# Swaps in a minibinder against a cyclic nucleotide-binding domain-containing protein

The target is a cyclic nucleotide-binding domain-containing protein from Bacteria candidate phyla.

Target sequence: MPSLERDVETLRNIPLFAELPTARLKLIAYTAEVIRFEPEEVIVQQGDPADAVYIIAEGEAEVWLADDHGHTMRLGAMGQHTLFGETAVLCRSRRTATVRAKTPVVTFKISANVFLDLVRQSPEIGMQVMTVLAERLERSTARLMKHEHP

Starting binder sequence: DDEEEEDEEEVRRLLRAMAALKPFLSKSAIRKLARFLRRLARRAGGNPEITREFREFIRIMED

All structures and binding effects described here are model predictions, not experimental findings.

## Leu21 to Lys, Phe36 to Asn and Ala44 to Val

With Leu21 to Lys, Phe36 to Asn and Ala44 to Val, the binder was predicted to grip the target far less tightly. The model could not place it reliably, so only the old contacts offered clues. Leu21, in the binder's first helix, had rested against the target's Leu90, Val129 and Met130, while Phe36, in the second, had covered target Ala134 and Glu138. Ala44 had only grazed the surface. Putting a charge into a greasy patch and removing an aromatic ring were both plausible costs. The starting design remained the parent, the best design so far.

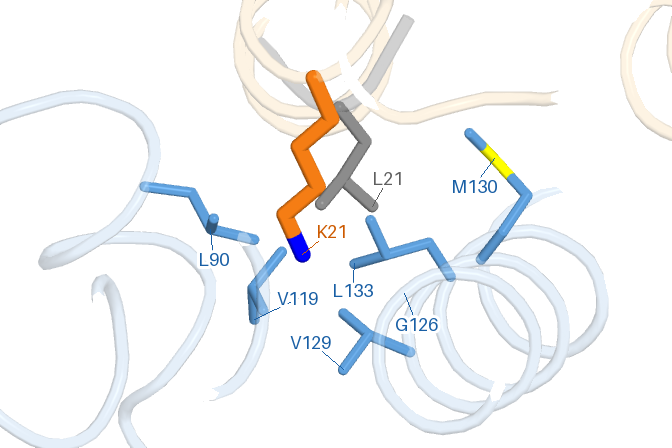
Leu21 to Lys, laid onto the parent's pose near target Leu90, Val129 and Met130, with the old side chain gray, the new one orange and target residues blue. Each close-up shows one of several predicted models, with close polar atoms joined by dashes; some don't hold up in repeat predictions, and the text doesn't count them.

## Glu3 to Arg and Leu21 to Glu

The variant carrying Glu3 to Arg and Leu21 to Glu was a far worse predicted binder than the parent. Again, no trustworthy pose emerged. Glu3 had merely brushed the target's His147, which made position 21 the likelier culprit. Charges of both signs had now fared badly there, though always alongside other swaps, suggesting that nonpolar neighbors could not repay the cost of stripping water from a charged group.

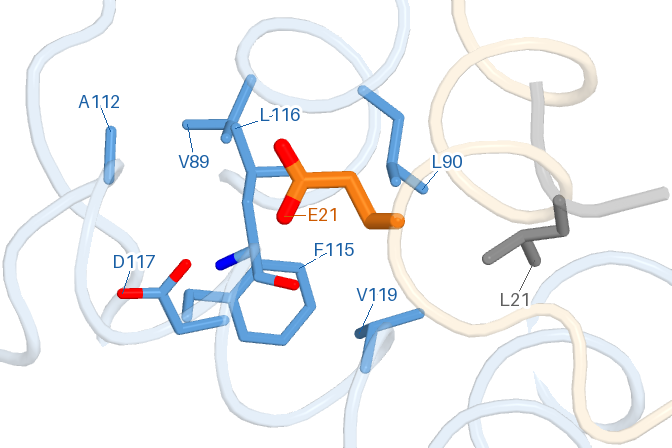
Leu21 to Glu, laid onto the parent's pose, with target residues including Val89, Leu90, Phe115 and Val119.

## Met18 to Arg and Leu25 to Val

Together, Met18 to Arg and Leu25 to Val made a much weaker binder in the prediction. Its position on the target was uncertain. The binder's Met18 had nestled among target Met130, Leu133, Ala134 and Leu137, a hydrophobic stretch of helix poorly suited to arginine. Leu25, in the binder loop after the first helix, had also reached Met130, and the shorter valine may have fallen short.

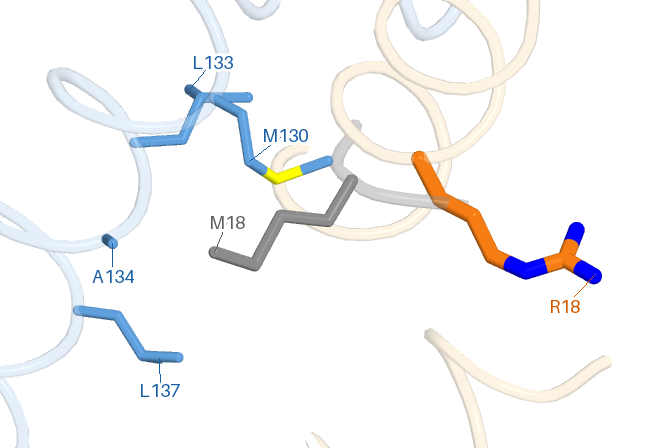
Met18 to Arg, laid onto the parent's pose beside target Met130, Leu133, Ala134 and Leu137.

## Leu15 to Thr and Leu25 to Asn

Against the parent, Leu15 to Thr with Leu25 to Asn lost heavily on predicted binding. This variant also lacked a dependable pose. The binder's Leu15 had only skimmed target Leu137, whereas Leu25 had leaned on Met130. Smaller, more polar side chains may have weakened that packing or the binder's own fold.

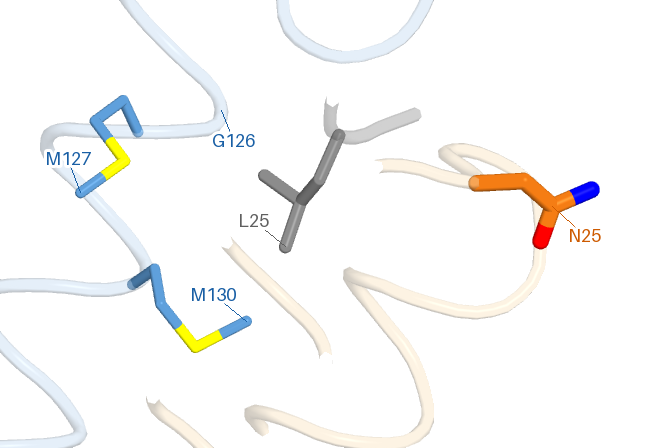
Leu25 to Asn, laid onto the parent's pose near target Gly126, Met127 and Met130.

## Glu8 to Arg, Leu21 to Phe and Phe36 to Tyr

The computed verdict on Glu8 to Arg, Leu21 to Phe and Phe36 to Tyr was destabilizing for binding. Arg8 still touched the target's Leu144. Phe21 kept leucine's partners and added target Val119 and Gly126, while Tyr36 hydrogen-bonded to Glu138 and the Ala134 backbone. These gains did not explain the setback. The binder's Ala17 did lose target Leu90, hinting that the larger ring at 21 had nudged the helix aside.

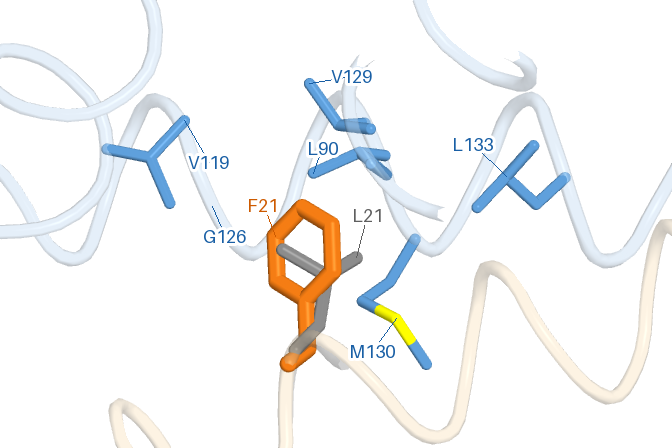
Leu21 to Phe among target Leu90, Val119, Gly126, Val129, Met130 and Leu133.

## Glu3 to Leu and Asp7 to Leu

The Glu3 to Leu, Asp7 to Leu form of the binder was predicted to grip more tightly. Where Glu3 had made almost no contact, Leu3 lay against the target's Asp67, His71, Thr72 and Met73. Leu7 gave up aspartate's salt bridge to target Arg143, but still packed against Arg143 and Leu144 and now reached Leu65 and Met73. The binder's Asp2 also gained a hydrogen bond to target His69.

Covering nonpolar side chains on the target's strands was apparently worth more than the salt bridge, which fits the modest value such bridges often have near water. Both swaps were carried forward in the new parent.

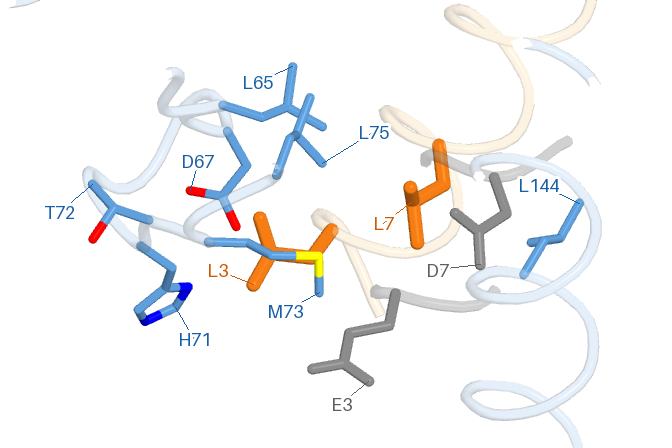
Glu3 to Leu and Asp7 to Leu near target Leu65, Asp67, His71, Met73 and Leu144.

## Glu8 to Ile, Arg13 to Ser and Ala17 to Phe

The variant with Glu8 to Ile, Arg13 to Ser and Ala17 to Phe was a far worse modelled binder than the parent. Ile8 kept its contact with target Leu144, but Ser13 lost arginine's hold on Thr96. Ala17 had fitted against the target's Thr87, Leu90 and Leu133, and phenylalanine traded Leu90 for Cys91. The binder's Asp2 also lost its bond to target His69. An alanine with such close neighbors may leave little room for a ring, although the shortened side chain at 13 could have mattered too.

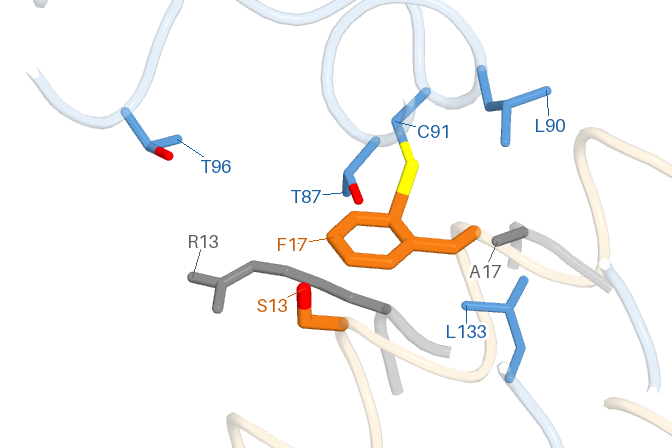
Ala17 to Phe and Arg13 to Ser beside target Thr87, Leu90, Cys91, Thr96 and Leu133.

## Leu15 to Lys, Leu40 to Lys and Phe54 to Tyr

Leu15 to Lys, Leu40 to Lys and Phe54 to Tyr produced a weaker predicted binder. All three original residues, one from each binder helix, had packed against the target's Leu137, and none of the replacements did. Lys40 instead formed a salt bridge with target Glu138, and Tyr54 hydrogen-bonded to it, while the binder's Phe36 and Arg43 lost their contacts there. The new polar links seemed a poor trade for the hydrophobic cover over Leu137.

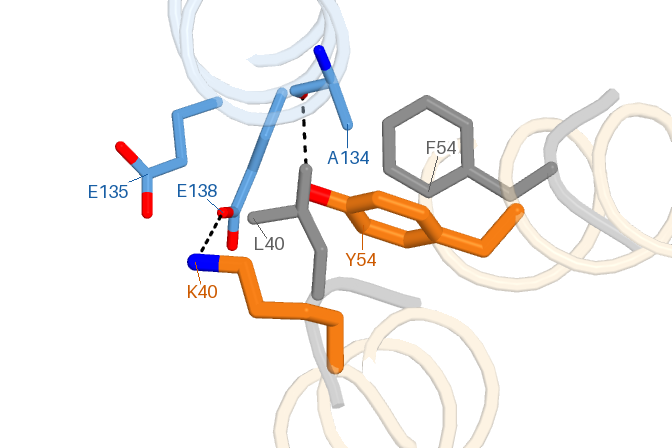
Phe54 to Tyr and Leu40 to Lys near target Ala134, Glu135 and Glu138, with the parent laid onto the new pose.

## Leu7 to Met and Leu33 to Asn

Leu7 to Met with Leu33 to Asn likely tied with the parent on predicted binding. Met7 preserved leucine's contacts and added target His147, consistent with a site that accepts either flexible hydrophobic side chain. Asn33, in the binder's second helix, still touched target Met130, so leucine did not appear essential there. Neither swap was kept.

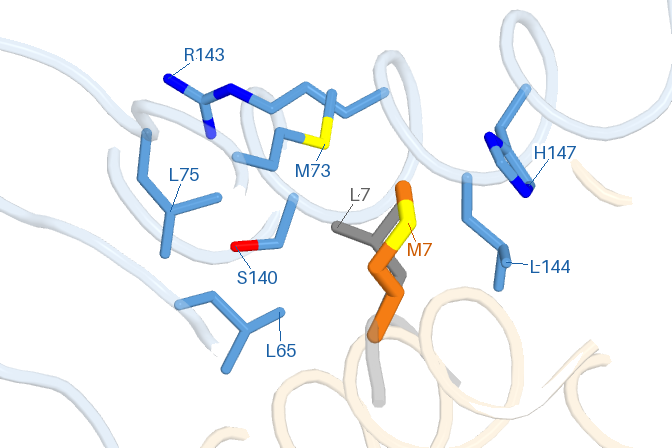
Leu7 to Met among target Leu65, Met73, Arg143, Leu144 and His147.

## Leu3 to Tyr and Val11 to Ser

Leu3 to Tyr combined with Val11 to Ser was computed to destabilize binding. Tyr3 found no lasting contact where leucine had met the target's His71, Thr72 and Met73, and the binder's Asp2 came away from target Asp67 and His69. Ser11 hydrogen-bonded to target Ser140 but gave up valine's packing on Leu137. Either the poor fit of the rigid ring or the lost nonpolar contact could have been responsible.

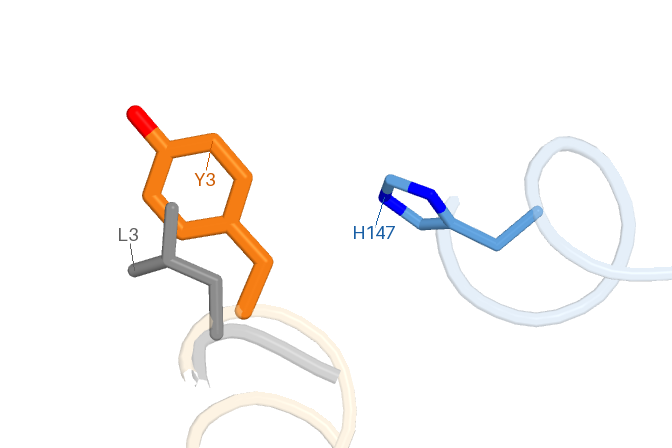
Leu3 to Tyr near target His147, with the parent laid onto the new pose.

## Val11 to Asn and Leu40 to Ser

With Val11 to Asn and Leu40 to Ser, the binder had a looser predicted grip. Asn11 hydrogen-bonded to the target's Ser140 and Thr141 and touched Leu144, but left Leu137. Ser40 lost all of leucine's packing against target Leu137, Glu138 and Thr141. As before, added hydrogen bonds apparently could not make up for uncovering Leu137.

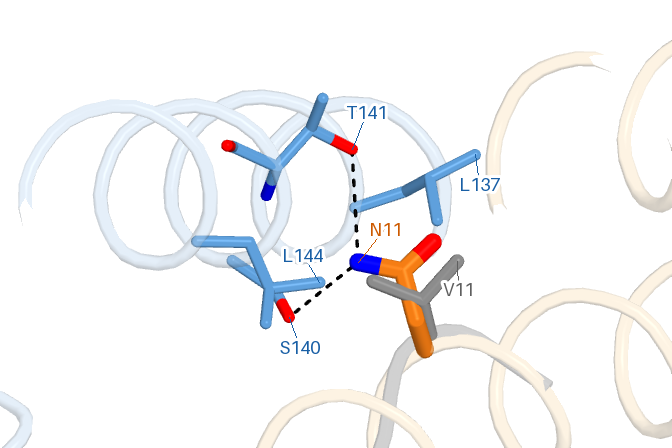
Val11 to Asn beside target Leu137, Ser140, Thr141 and Leu144.

## Leu3 to Met, Glu4 to Lys and Glu10 to Gln

The variant carrying Leu3 to Met, Glu4 to Lys and Glu10 to Gln was a better predicted binder than the parent. Met3 retained leucine's partners and extended to the target's Leu65 and His147. Glu4 had sat near the like-charged target Glu148, and lysine turned that proximity into a salt bridge, though it gave up packing on Leu144 and His147. Gln10, replacing a glutamate that hardly made contact, packed on target Leu65 and Thr96 and hydrogen-bonded to the Thr96 backbone. Each change made chemical sense, but none was tested alone. All three entered the new parent.

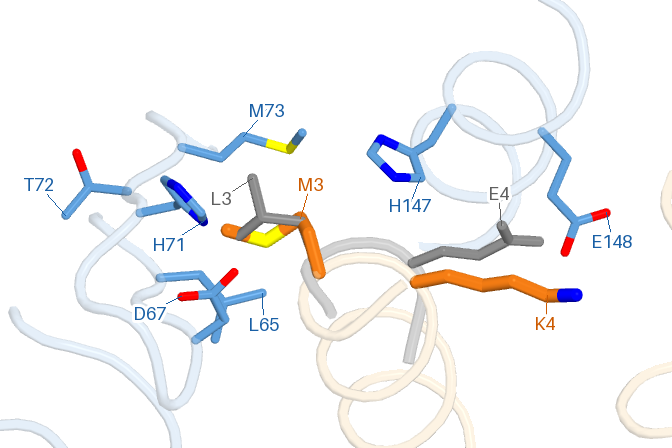
Leu3 to Met and Glu4 to Lys near target Leu65, His71, Met73, His147 and Glu148.

## Leu40 to Tyr and Ala44 to Glu

Leu40 to Tyr plus Ala44 to Glu gave a much weaker binder in the model. Tyr40 hydrogen-bonded to target Glu138 but lost Leu137, and the salt bridge from the binder's Arg43 to Glu138 disappeared. Glu44 brought a charge up against the target's nonpolar Met145. Lysine, serine and tyrosine at 40 had now all lost Leu137 in unfavorable variants, pointing to a preference for leucine, though other swaps accompanied each.

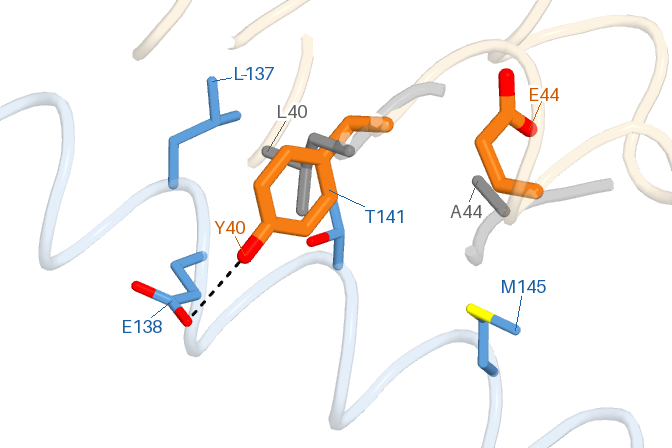
Leu40 to Tyr and Ala44 to Glu beside target Leu137, Glu138, Thr141 and Met145.

## Leu33 to Tyr and Glu56 to Lys

Against the parent, Leu33 to Tyr with Glu56 to Lys likely won on predicted binding. Tyr33 kept the contact with target Met130, spread onto Ala134 and hydrogen-bonded to Thr131. Here a polar link was added while the residue's existing packing survived. Position 56, in the binder's third helix, had no steady target contact before or after. Tyrosine thus offered the more direct explanation, though an effect of the charge reversal could not be excluded. Both swaps passed into the new parent.

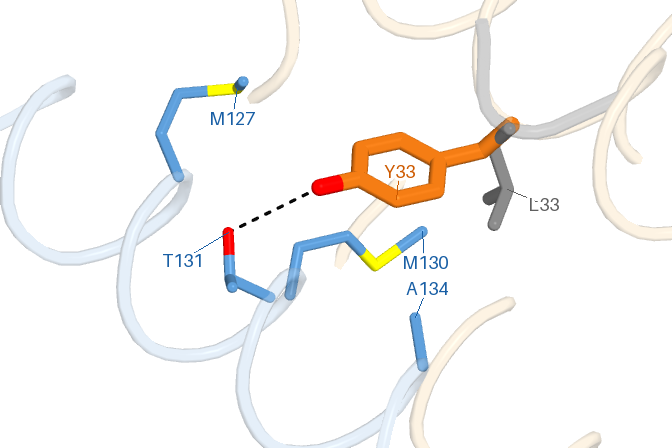
Leu33 to Tyr against target Met127, Met130, Thr131 and Ala134.

## Arg16 to Glu and Leu25 to Phe

Arg16 to Glu with Leu25 to Phe was computed to be about neutral for binding. Phe25 kept target Met130 and added Gly126 and Met127, but Glu16 largely withdrew from Cys91. The binder's Ala29 lost target Met127, and its Arg13 lost a hydrogen bond to the target's Arg94 backbone. Gains and losses may have cancelled, and the parent was retained.

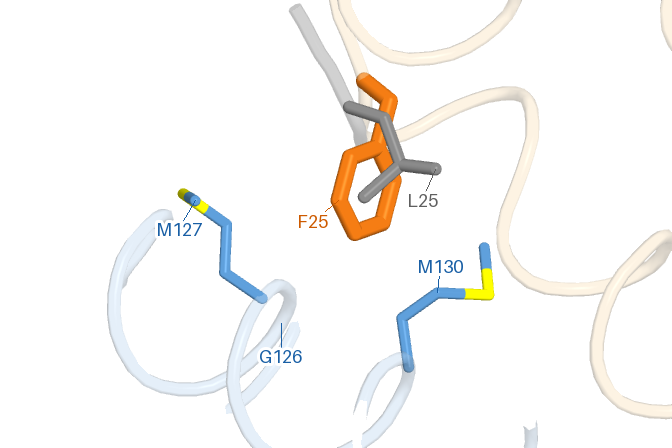
Leu25 to Phe beside target Gly126, Met127 and Met130.

## Leu14 to Glu and Arg43 to Glu

The Leu14 to Glu, Arg43 to Glu form of the binder was predicted to grip about as tightly as the parent. Glu14 lost target Thr87 but still packed against Arg136 and Leu137, and it hydrogen-bonded to Ser140. Those polar neighbors may explain why a charge was tolerated here. Glu43 lost the salt bridge to target Glu138, but the binder's Arg39 took it over. The swaps were not kept.

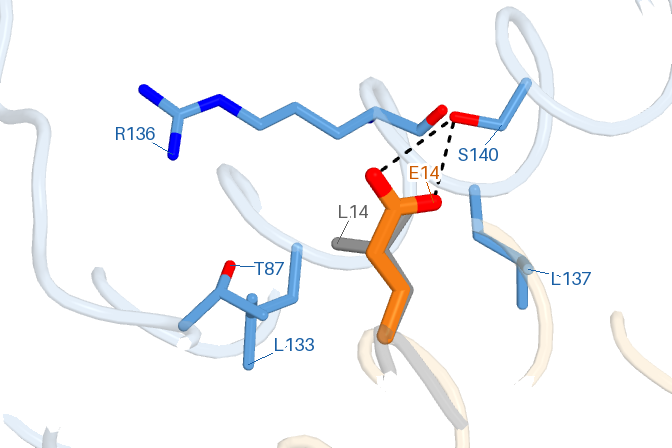
Leu14 to Glu among target Thr87, Leu133, Arg136, Leu137 and Ser140.

## The final design

The best design carried Glu3 to Met, Glu4 to Lys, Asp7 to Leu, Glu10 to Gln, Leu33 to Tyr and Glu56 to Lys. It was predicted to bind far better than the start, with a confidently modelled interface.

Final binder sequence: DDMKEELEEQVRRLLRAMAALKPFLSKSAIRKYARFLRRLARRAGGNPEITREFRKFIRIMED

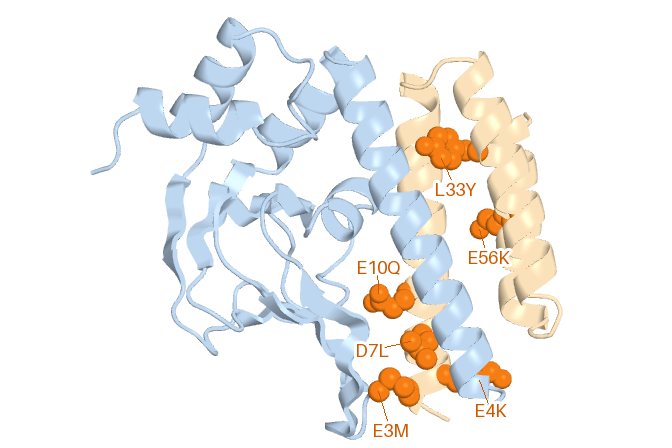
The final complex, with the target pale blue, the binder pale orange and side chains that differ from the start shown as orange spheres.

## What this target wants from a binder

The predictions favored hydrophobic cover along the target helix bearing Met130, Leu133, Ala134 and Leu137. The binder's Val11, Met18, Leu21, Leu40 and Phe54 supplied much of it, with a small alanine at 17 and leucine or phenylalanine at 25. They also favored leucine or methionine at binder positions 3 and 7, facing the strands around target Leu65 and Met73.

Polar groups looked most useful where they complemented that packing: binder Lys4 beside target Glu148, Gln10 at the Thr96 backbone, and Tyr33 at Thr131. Binder positions 14, 16 and 43 appeared more forgiving.

Because the swaps came in groups, preferences at single positions remain inferences. With that caution, the predictions argued against charges at binder positions 18 and 21, aromatic rings at 3, 17, 21 and 40, and shorter side chains at 25. Most consistently, they disfavored giving up packing on the target's Leu137 in exchange for a hydrogen bond or salt bridge.